User: The target is a dinitrogenase iron-molybdenum cofactor biosynthesis protein from Methanomicrobiales: MRICITSKGTDPQDPVEERFGRSPYFLIIDQKTGKWTAVTNPVAADVGGVGPRAAQLLVDNDVSVVITGNVGGNARTALESAGIDVFLVREAATAASAYELYQKGSLQPLF

The starting nanobody is: QVQLVESGGGLVQAGGSLRLSCVVSGSISSIGLVGWYRQAPGKQRELVAAILSNGGKYYVDSVKGRFTISKDNAKKTVYLQMNSLKPEDTADYFCNLLSGVGEILDVWGQGTQVTVSS

Here is the predicted structure of the unmutated complex.
Amino acid sequence: MRICITSKGTDPQDPVEERFGRSPYFLIIDQKTGKWTAVTNPVAADVGGVGPRAAQLLVDNDVSVVITGNVGGNARTALESAGIDVFLVREAATAASAYELYQKGSLQPLF
Amino acid sequence: QVQLVESGGGLVQAGGSLRLSCVVSGSISSIGLVGWYRQAPGKQRELVAAILSNGGKYYVDSVKGRFTISKDNAKKTVYLQMNSLKPEDTADYFCNLLSGVGEILDVWGQGTQVTVSS
């Protein structure tokens, strides 16, 4: 299973980015291998449709779960339509620490 | 090179229907996200509906129940069926393709005008 954490940088020790759709990076961990991969999110401009566009990038990378700080209504709808589960993390933590909380069952699903 | 061509716009009376088509051409192995956007004069471009590569669909509230997005993978075509049209739906309609498989591909069509008269 591949799990995405929204991040301010490309390293698992970089801070979590609270915003889903405009997150500069998606850090993806493969649970089977423990390998981290960074995906740049190109949606930084005022193009609209930020939520569905971010969700498609996660689909392309075989992501089943996203861990993030908050999700706007349009992004929530897009993630639900893509079949991607969402878990919220409240504090700005590293991607690695957010993943550990998820593994422990300490995060609540958004839906 | 990937190109998008929209068609199906035109003038229609309120309550009428139109079907927009977005044909994807060029060297692409699979269609990613295709979204229909619209832009009325003096307004920002807004997403109207989208279909993800896995078949997931998204609609903004103002068109939900009236518009239907669908795709034909064999024809590399995405459709927007617009029913119960209102004057507020008057805009230029654009399709967009986003694929993040390998190198990111983010392509726009030239648009097709939809005018709904009262």

Where do they meet?

Reply: The site is mostly helical, covering target residues from P52 to D60 and N74 to A82, plus the loop residues P42 and V47 to G49. Binder L33, L47 and Y58 gather around target P52, binder S53 hydrogen-bonds to target Q56, and CDR3 reaches target R53 and D60. Numbering is sequential along each chain, with no antibody scheme. Every structure and effect described here is computed rather than measured.

User: What does Y58P do in the binder's CDR2?

Reply: This candidate is predicted to bind more weakly than the start. Tyrosine lies against target P52, N74 and T77 and hydrogen-bonds to N74, whereas proline reaches only T77 and A78. Binder L33 and L47 lose contacts too, suggesting that a larger side chain helps seat this face.

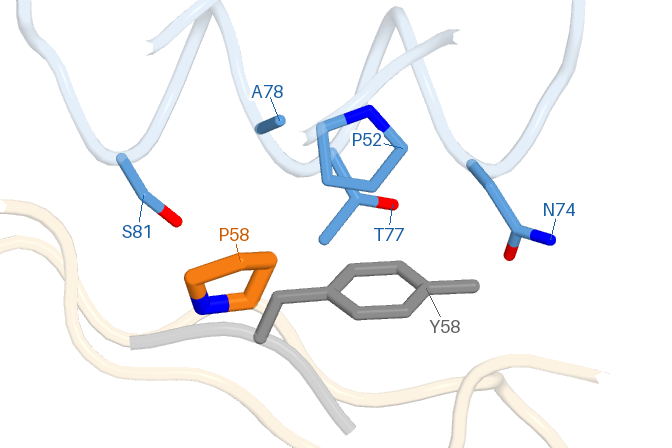
Y58P, with the old side chain gray, the new one orange, and target P52, N74, T77, A78 and S81 blue. Dashes in these pictures mark polar contacts in a single prediction; the description keeps to bonds found in a majority of the models.

User: And S53N, in the same loop?

Reply: It brings a large predicted loss. Serine hydrogen-bonds to target Q56 through both backbone and side chain. With asparagine, the binder cannot be placed reliably, so its contacts are unknown. The longer amide may not fit where the small hydroxyl does.

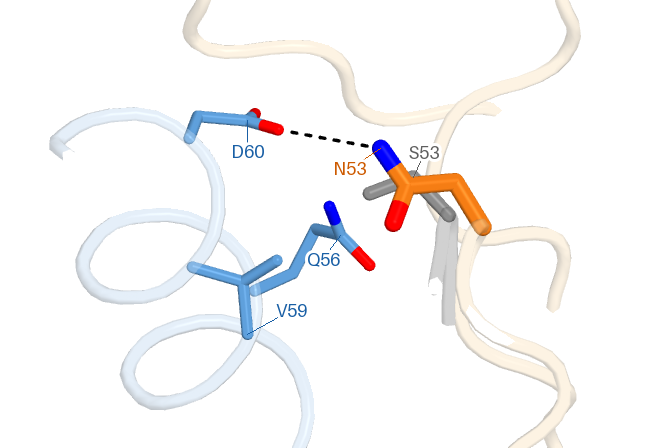
S53N beside target Q56, V59 and D60.

User: What about V101H in CDR3?

Reply: Predicted binding is about the same. Histidine rests against target D60 just as valine does, adding no new interaction, and the substitution is not kept.

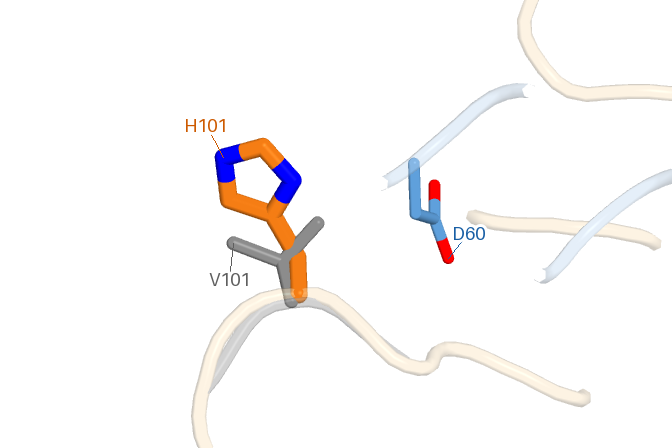
V101H beside target D60.

User: How do G32D and N54D fare together?

Reply: The pair is predicted to bind far more weakly. Binder G32 in CDR1 only grazes target Q56, while binder N54 in CDR2 touches target V59 and hydrogen-bonds to the backbone of target A82. The candidate has no dependable modelled placement. Burying new negative charges could be costly, but neither substitution can be singled out.

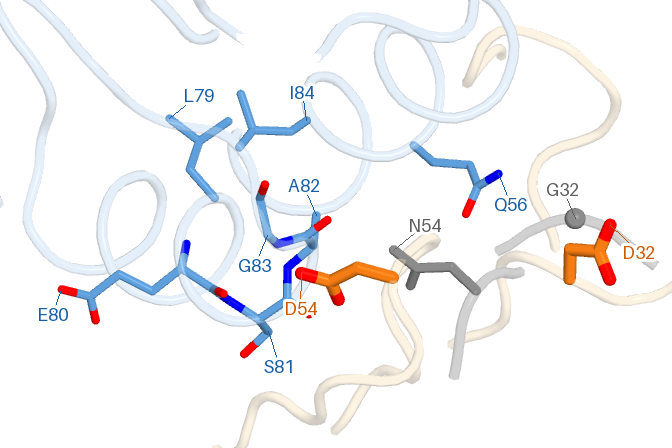
N54D and G32D laid onto the earlier design's pose, with target Q56 and L79 to I84.

User: What happens with G100T in CDR3?

Reply: This candidate is predicted to bind more tightly and becomes the running best. Glycine offers only a backbone hydrogen bond to target D60. Threonine keeps it, adds a side-chain bond to D60 and nestles against target L57. Its hydroxyl and methyl groups seem well matched to an acid beside a hydrophobic residue. Meanwhile, target Q56 gains contact with binder L52 and loses its bond to the backbone of binder L33.

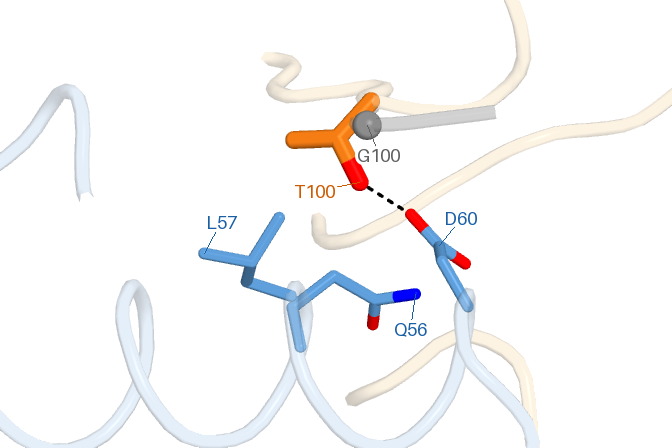
G100T with target Q56, L57 and D60.

User: With T100 in place, what does L33F do?

Reply: It leaves predicted binding essentially unchanged and is not carried forward. Either CDR1 side chain covers target P52, R53 and Q56, so the ring apparently does the same job as leucine. Binder N54 also picks up contact with target A82.

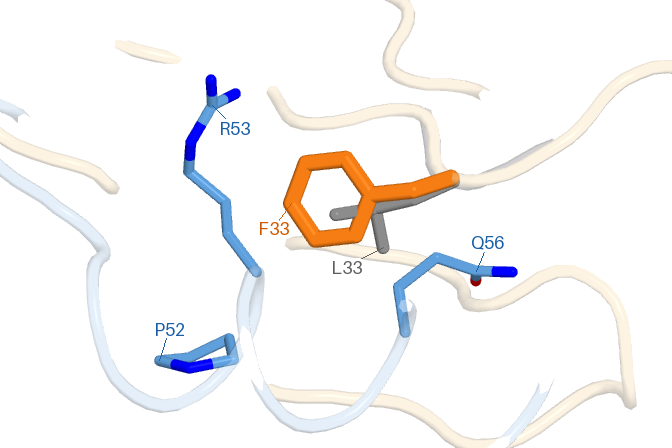
L33F with target P52, R53 and Q56.

User: And S53R with G56Q, both in CDR2?

Reply: The predicted loss is large. Binder S53 hydrogen-bonds to target Q56 and binder G56 skims target S81, but with both enlarged, no convincing arrangement emerges. Crowding at binder position 53 would agree with S53N, although the new glutamine may contribute.

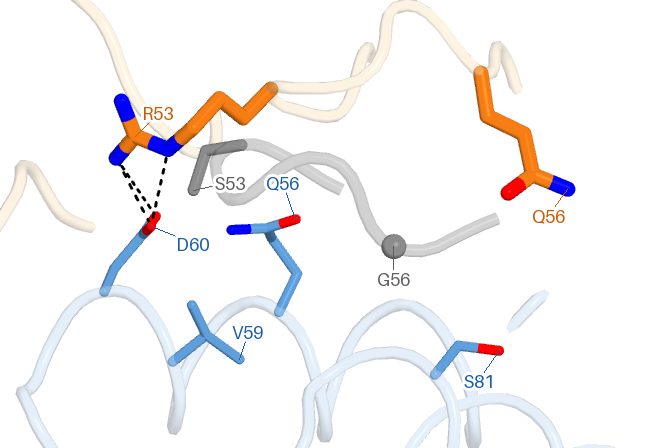
S53R and G56Q with target Q56, V59, D60 and S81.

User: What comes of Y58F plus V101K?

Reply: They give a predicted gain, and both join T100 in the running best. Phenylalanine retains the ring's contacts with target P52, N74 and T77, giving up the hydrogen bond to N74. Lysine still lies against target D60 and adds a backbone hydrogen bond to it. A positive charge may suit that acidic neighbour, though no salt bridge appears. The credit cannot be divided between the substitutions.

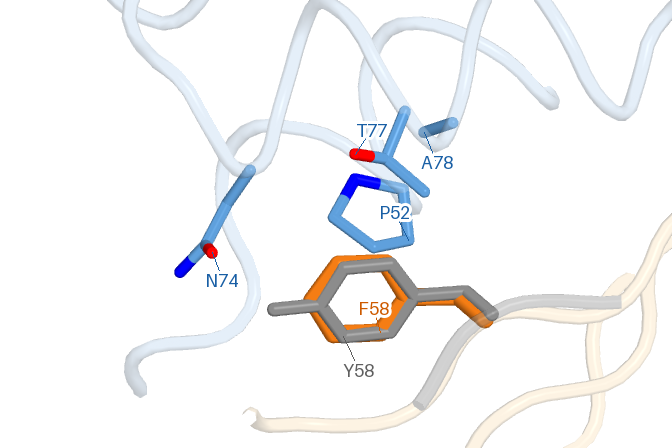
Y58F with target P52, N74, T77 and A78.

User: How about A50L in CDR2?

Reply: It is predicted to bind much more weakly. Alanine just brushes target P52. Leucine presses against it, but binder L33 and L47 both lose contact with that proline, and L47 also leaves target G49. The extra bulk probably holds these neighbours away from the target.

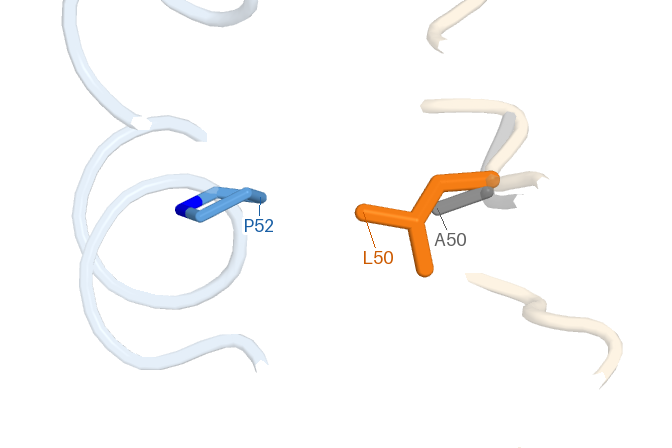
A50L beside target P52.

User: What do L98S and K101R do in CDR3?

Reply: Together they produce a predicted loss. Serine replaces leucine's packing against target R53 with a hydrogen bond, and binder Y37 also bonds to that arginine. Binder R101 forms a salt bridge with target D60 and a hydrogen bond to its backbone. These polar contacts may not repay the lost nonpolar packing, but neither substitution is tested alone.

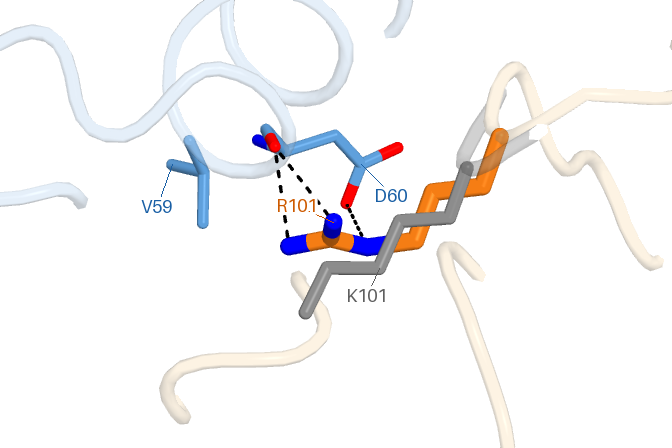
K101R with target V59 and D60.

User: What does L33F do now that F58 and K101 are present?

Reply: Again there is no clear predicted change. The ring meets the same target residues as leucine: P52, R53 and Q56. Elsewhere, binder W108 leaves target V47 and binder D106 approaches the similarly charged target D46, without evident net cost.

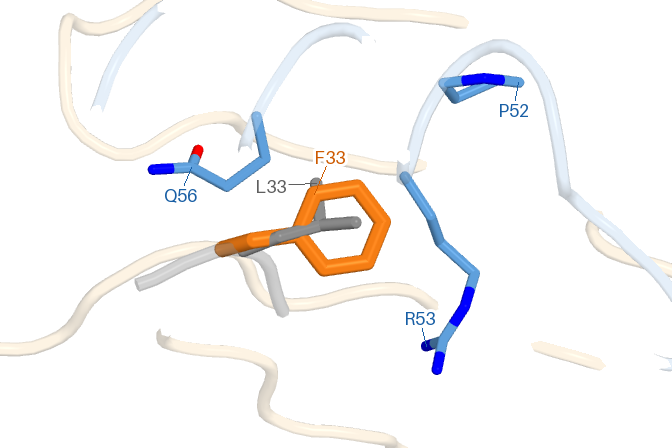
L33F beside target P52, R53 and Q56.

User: And L105I in CDR3?

Reply: This candidate is predicted to bind more weakly. Neither side chain consistently touches the target, so direct contacts do not explain it. Binder T100 loses its backbone hydrogen bond to target D60, hinting that isoleucine's branching near the backbone reshapes the loop.

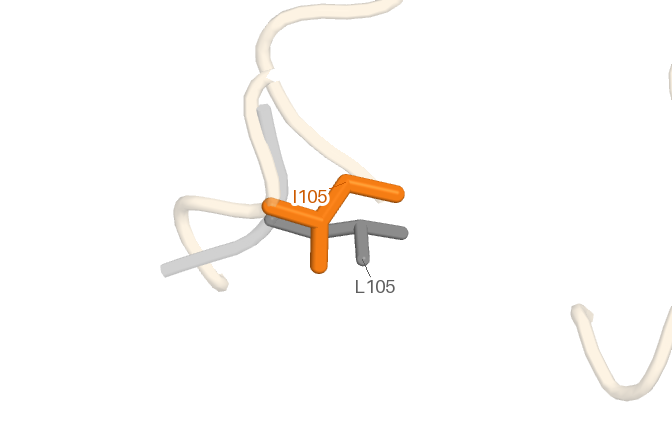
L105I, with no target residue close enough to be drawn.

User: How does N54G fare?

Reply: The result is a predicted loss. Glycine gives up asparagine's contact with target V59 and its hydrogen bond to the backbone of target A82, which likely help anchor CDR2. Added packing between binder T100 and target D60 does not appear to compensate.

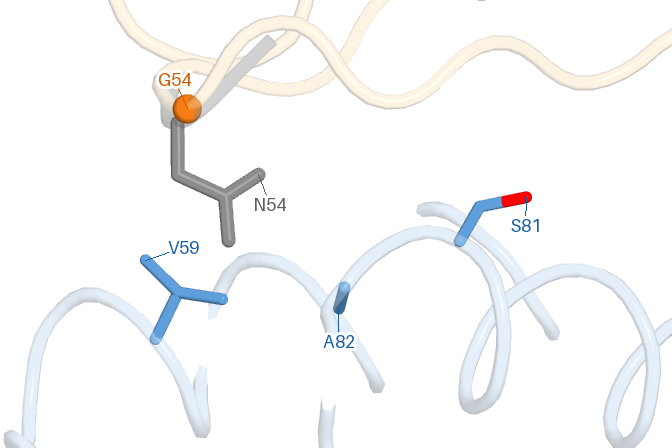
N54G with target V59, S81 and A82.

User: What about S53T?

Reply: It is predicted to bind more weakly. Threonine preserves serine's hydrogen bonds to target Q56 and adds packing there. However, binder T100 and K101 lose their backbone bonds to target D60, and binder W108 parts from target V47. Even an extra methyl group may be enough to shift the binder.

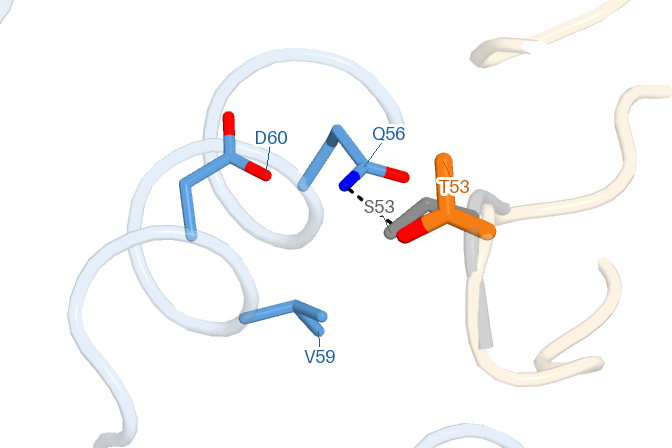
S53T with target Q56, V59 and D60.

User: What does F58L change?

Reply: Predicted binding stays roughly level, and F58 is retained. Leucine keeps target P52 and T77 while trading N74 for A78, so an aromatic ring seems dispensable. Binder Y37, L52 and N54 gain contacts, perhaps offsetting the loss of binder K101's backbone bond to target D60 and binder W108's contact with target V47.

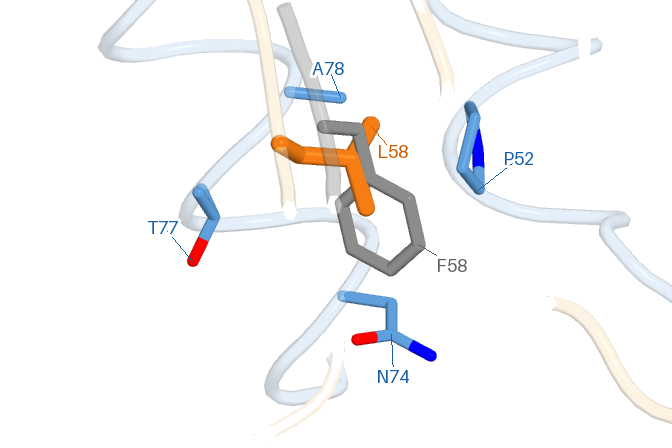
F58L with target P52, N74, T77 and A78.

User: And L33F combined with G56A?

Reply: The pair is predicted to bind about as well as the running best, and is not kept. Binder F33 repeats leucine's contacts, while alanine reaches target S81 and A82, where glycine hardly makes contact. Binder F58 also gains target A78. Against that, binder K101's backbone bond and W108's contact disappear, and binder D106 nears the acidic target D46.

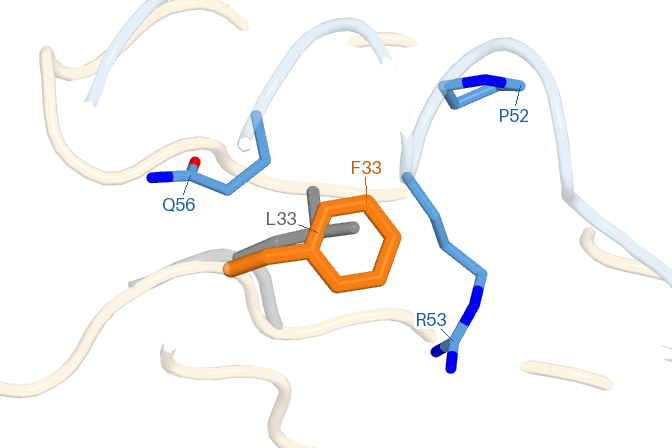
L33F against target P52, R53 and Q56.

User: What if L33F comes with S99V?

Reply: Neither a gain nor a loss is predicted. Phenylalanine again covers target P52, R53 and Q56, with the same changes at binder D106 and W108. In CDR3, serine only grazes target D60 and valine makes no lasting contact, so little seems at stake there.

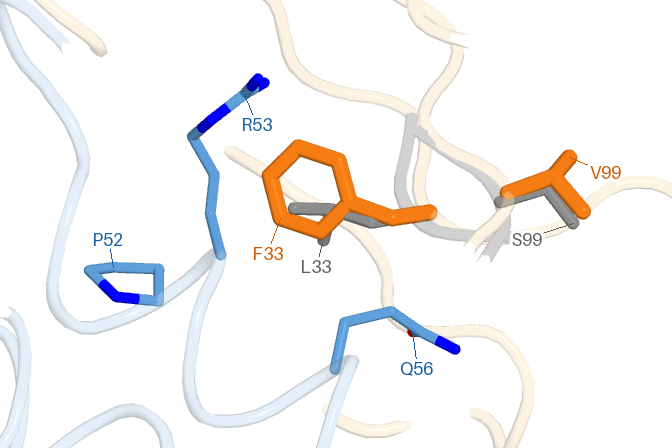
L33F and S99V with target P52, R53 and Q56.

User: And S99T alone?

Reply: Predicted binding hardly moves, so serine stays. Threonine lacks even serine's faint contact with target D60, consistent with a side chain that contributes little to the interface.

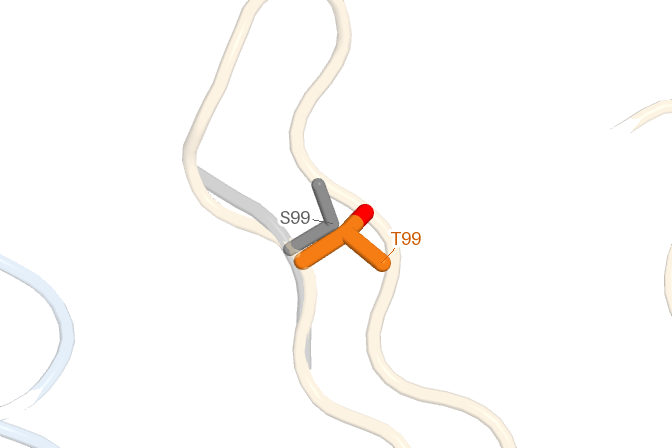
S99T, with no target residue near enough to be drawn.

User: How does F58V fare?

Reply: It is predicted to bind more weakly. Valine still touches target P52, N74 and T77 and adds A78, but binder T100 leaves target L57, and both T100 and K101 lose their backbone bonds to target D60. Perhaps this shorter side chain reaches its patch only by tilting the binder, which would fit proline's predicted loss and leucine's tolerance.

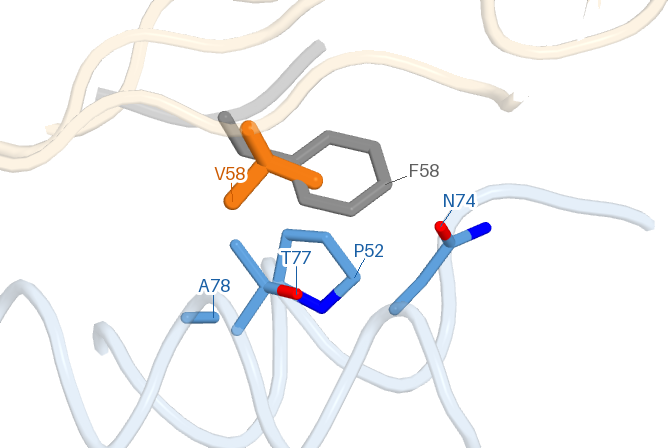
F58V with target P52, N74, T77 and A78.

User: Which design is best overall?

Reply: The one carrying Y58F, G100T and V101K. It is predicted to bind far more tightly than the start, with moderate confidence in the modelled interface.

Its sequence is: QVQLVESGGGLVQAGGSLRLSCVVSGSISSIGLVGWYRQAPGKQRELVAAILSNGGKFYVDSVKGRFTISKDNAKKTVYLQMNSLKPEDTADYFCNLLSTKGEILDVWGQGTQVTVSS

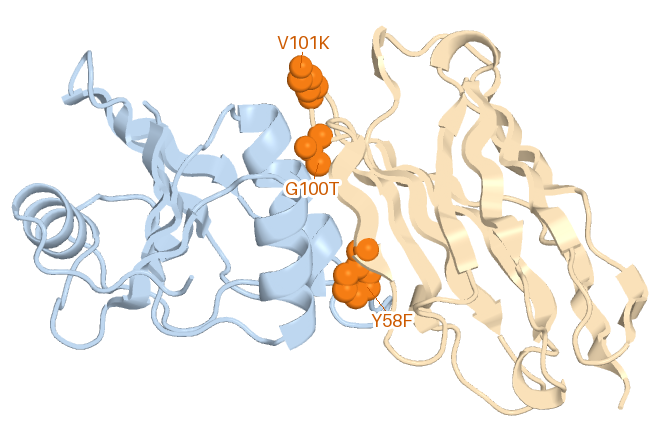
The whole final complex, with the target pale blue, the binder pale orange, and the side chains from Y58F, G100T and V101K as orange spheres.

User: What does this target want from a binder?

Reply: Around target P52, the predictions favor hydrophobic binder side chains of suitable size: leucine or phenylalanine at 33 and 58, alongside L47 and a small alanine at 50. In CDR2, they favor serine at 53 for bonding to target Q56, and asparagine at 54 for reaching target V59 and the A82 backbone.

In CDR3, threonine at 100 has the clearest support, serving both target L57 and D60. Lysine at 101 is favored in combination with F58. Binder N96, L98 and D106 meet target R53 with a hydrogen bond, nonpolar packing and a salt bridge respectively, although their separate contributions are untested.

The predictions argue against enlarging binder positions 50 or 53, removing the side chain at 54, introducing aspartates at 32 and 54 together, or placing proline or valine at 58 or isoleucine at 105. They favor preserving the T100 backbone bond to target D60, since a new local contact can come with a predicted loss when the hold elsewhere loosens.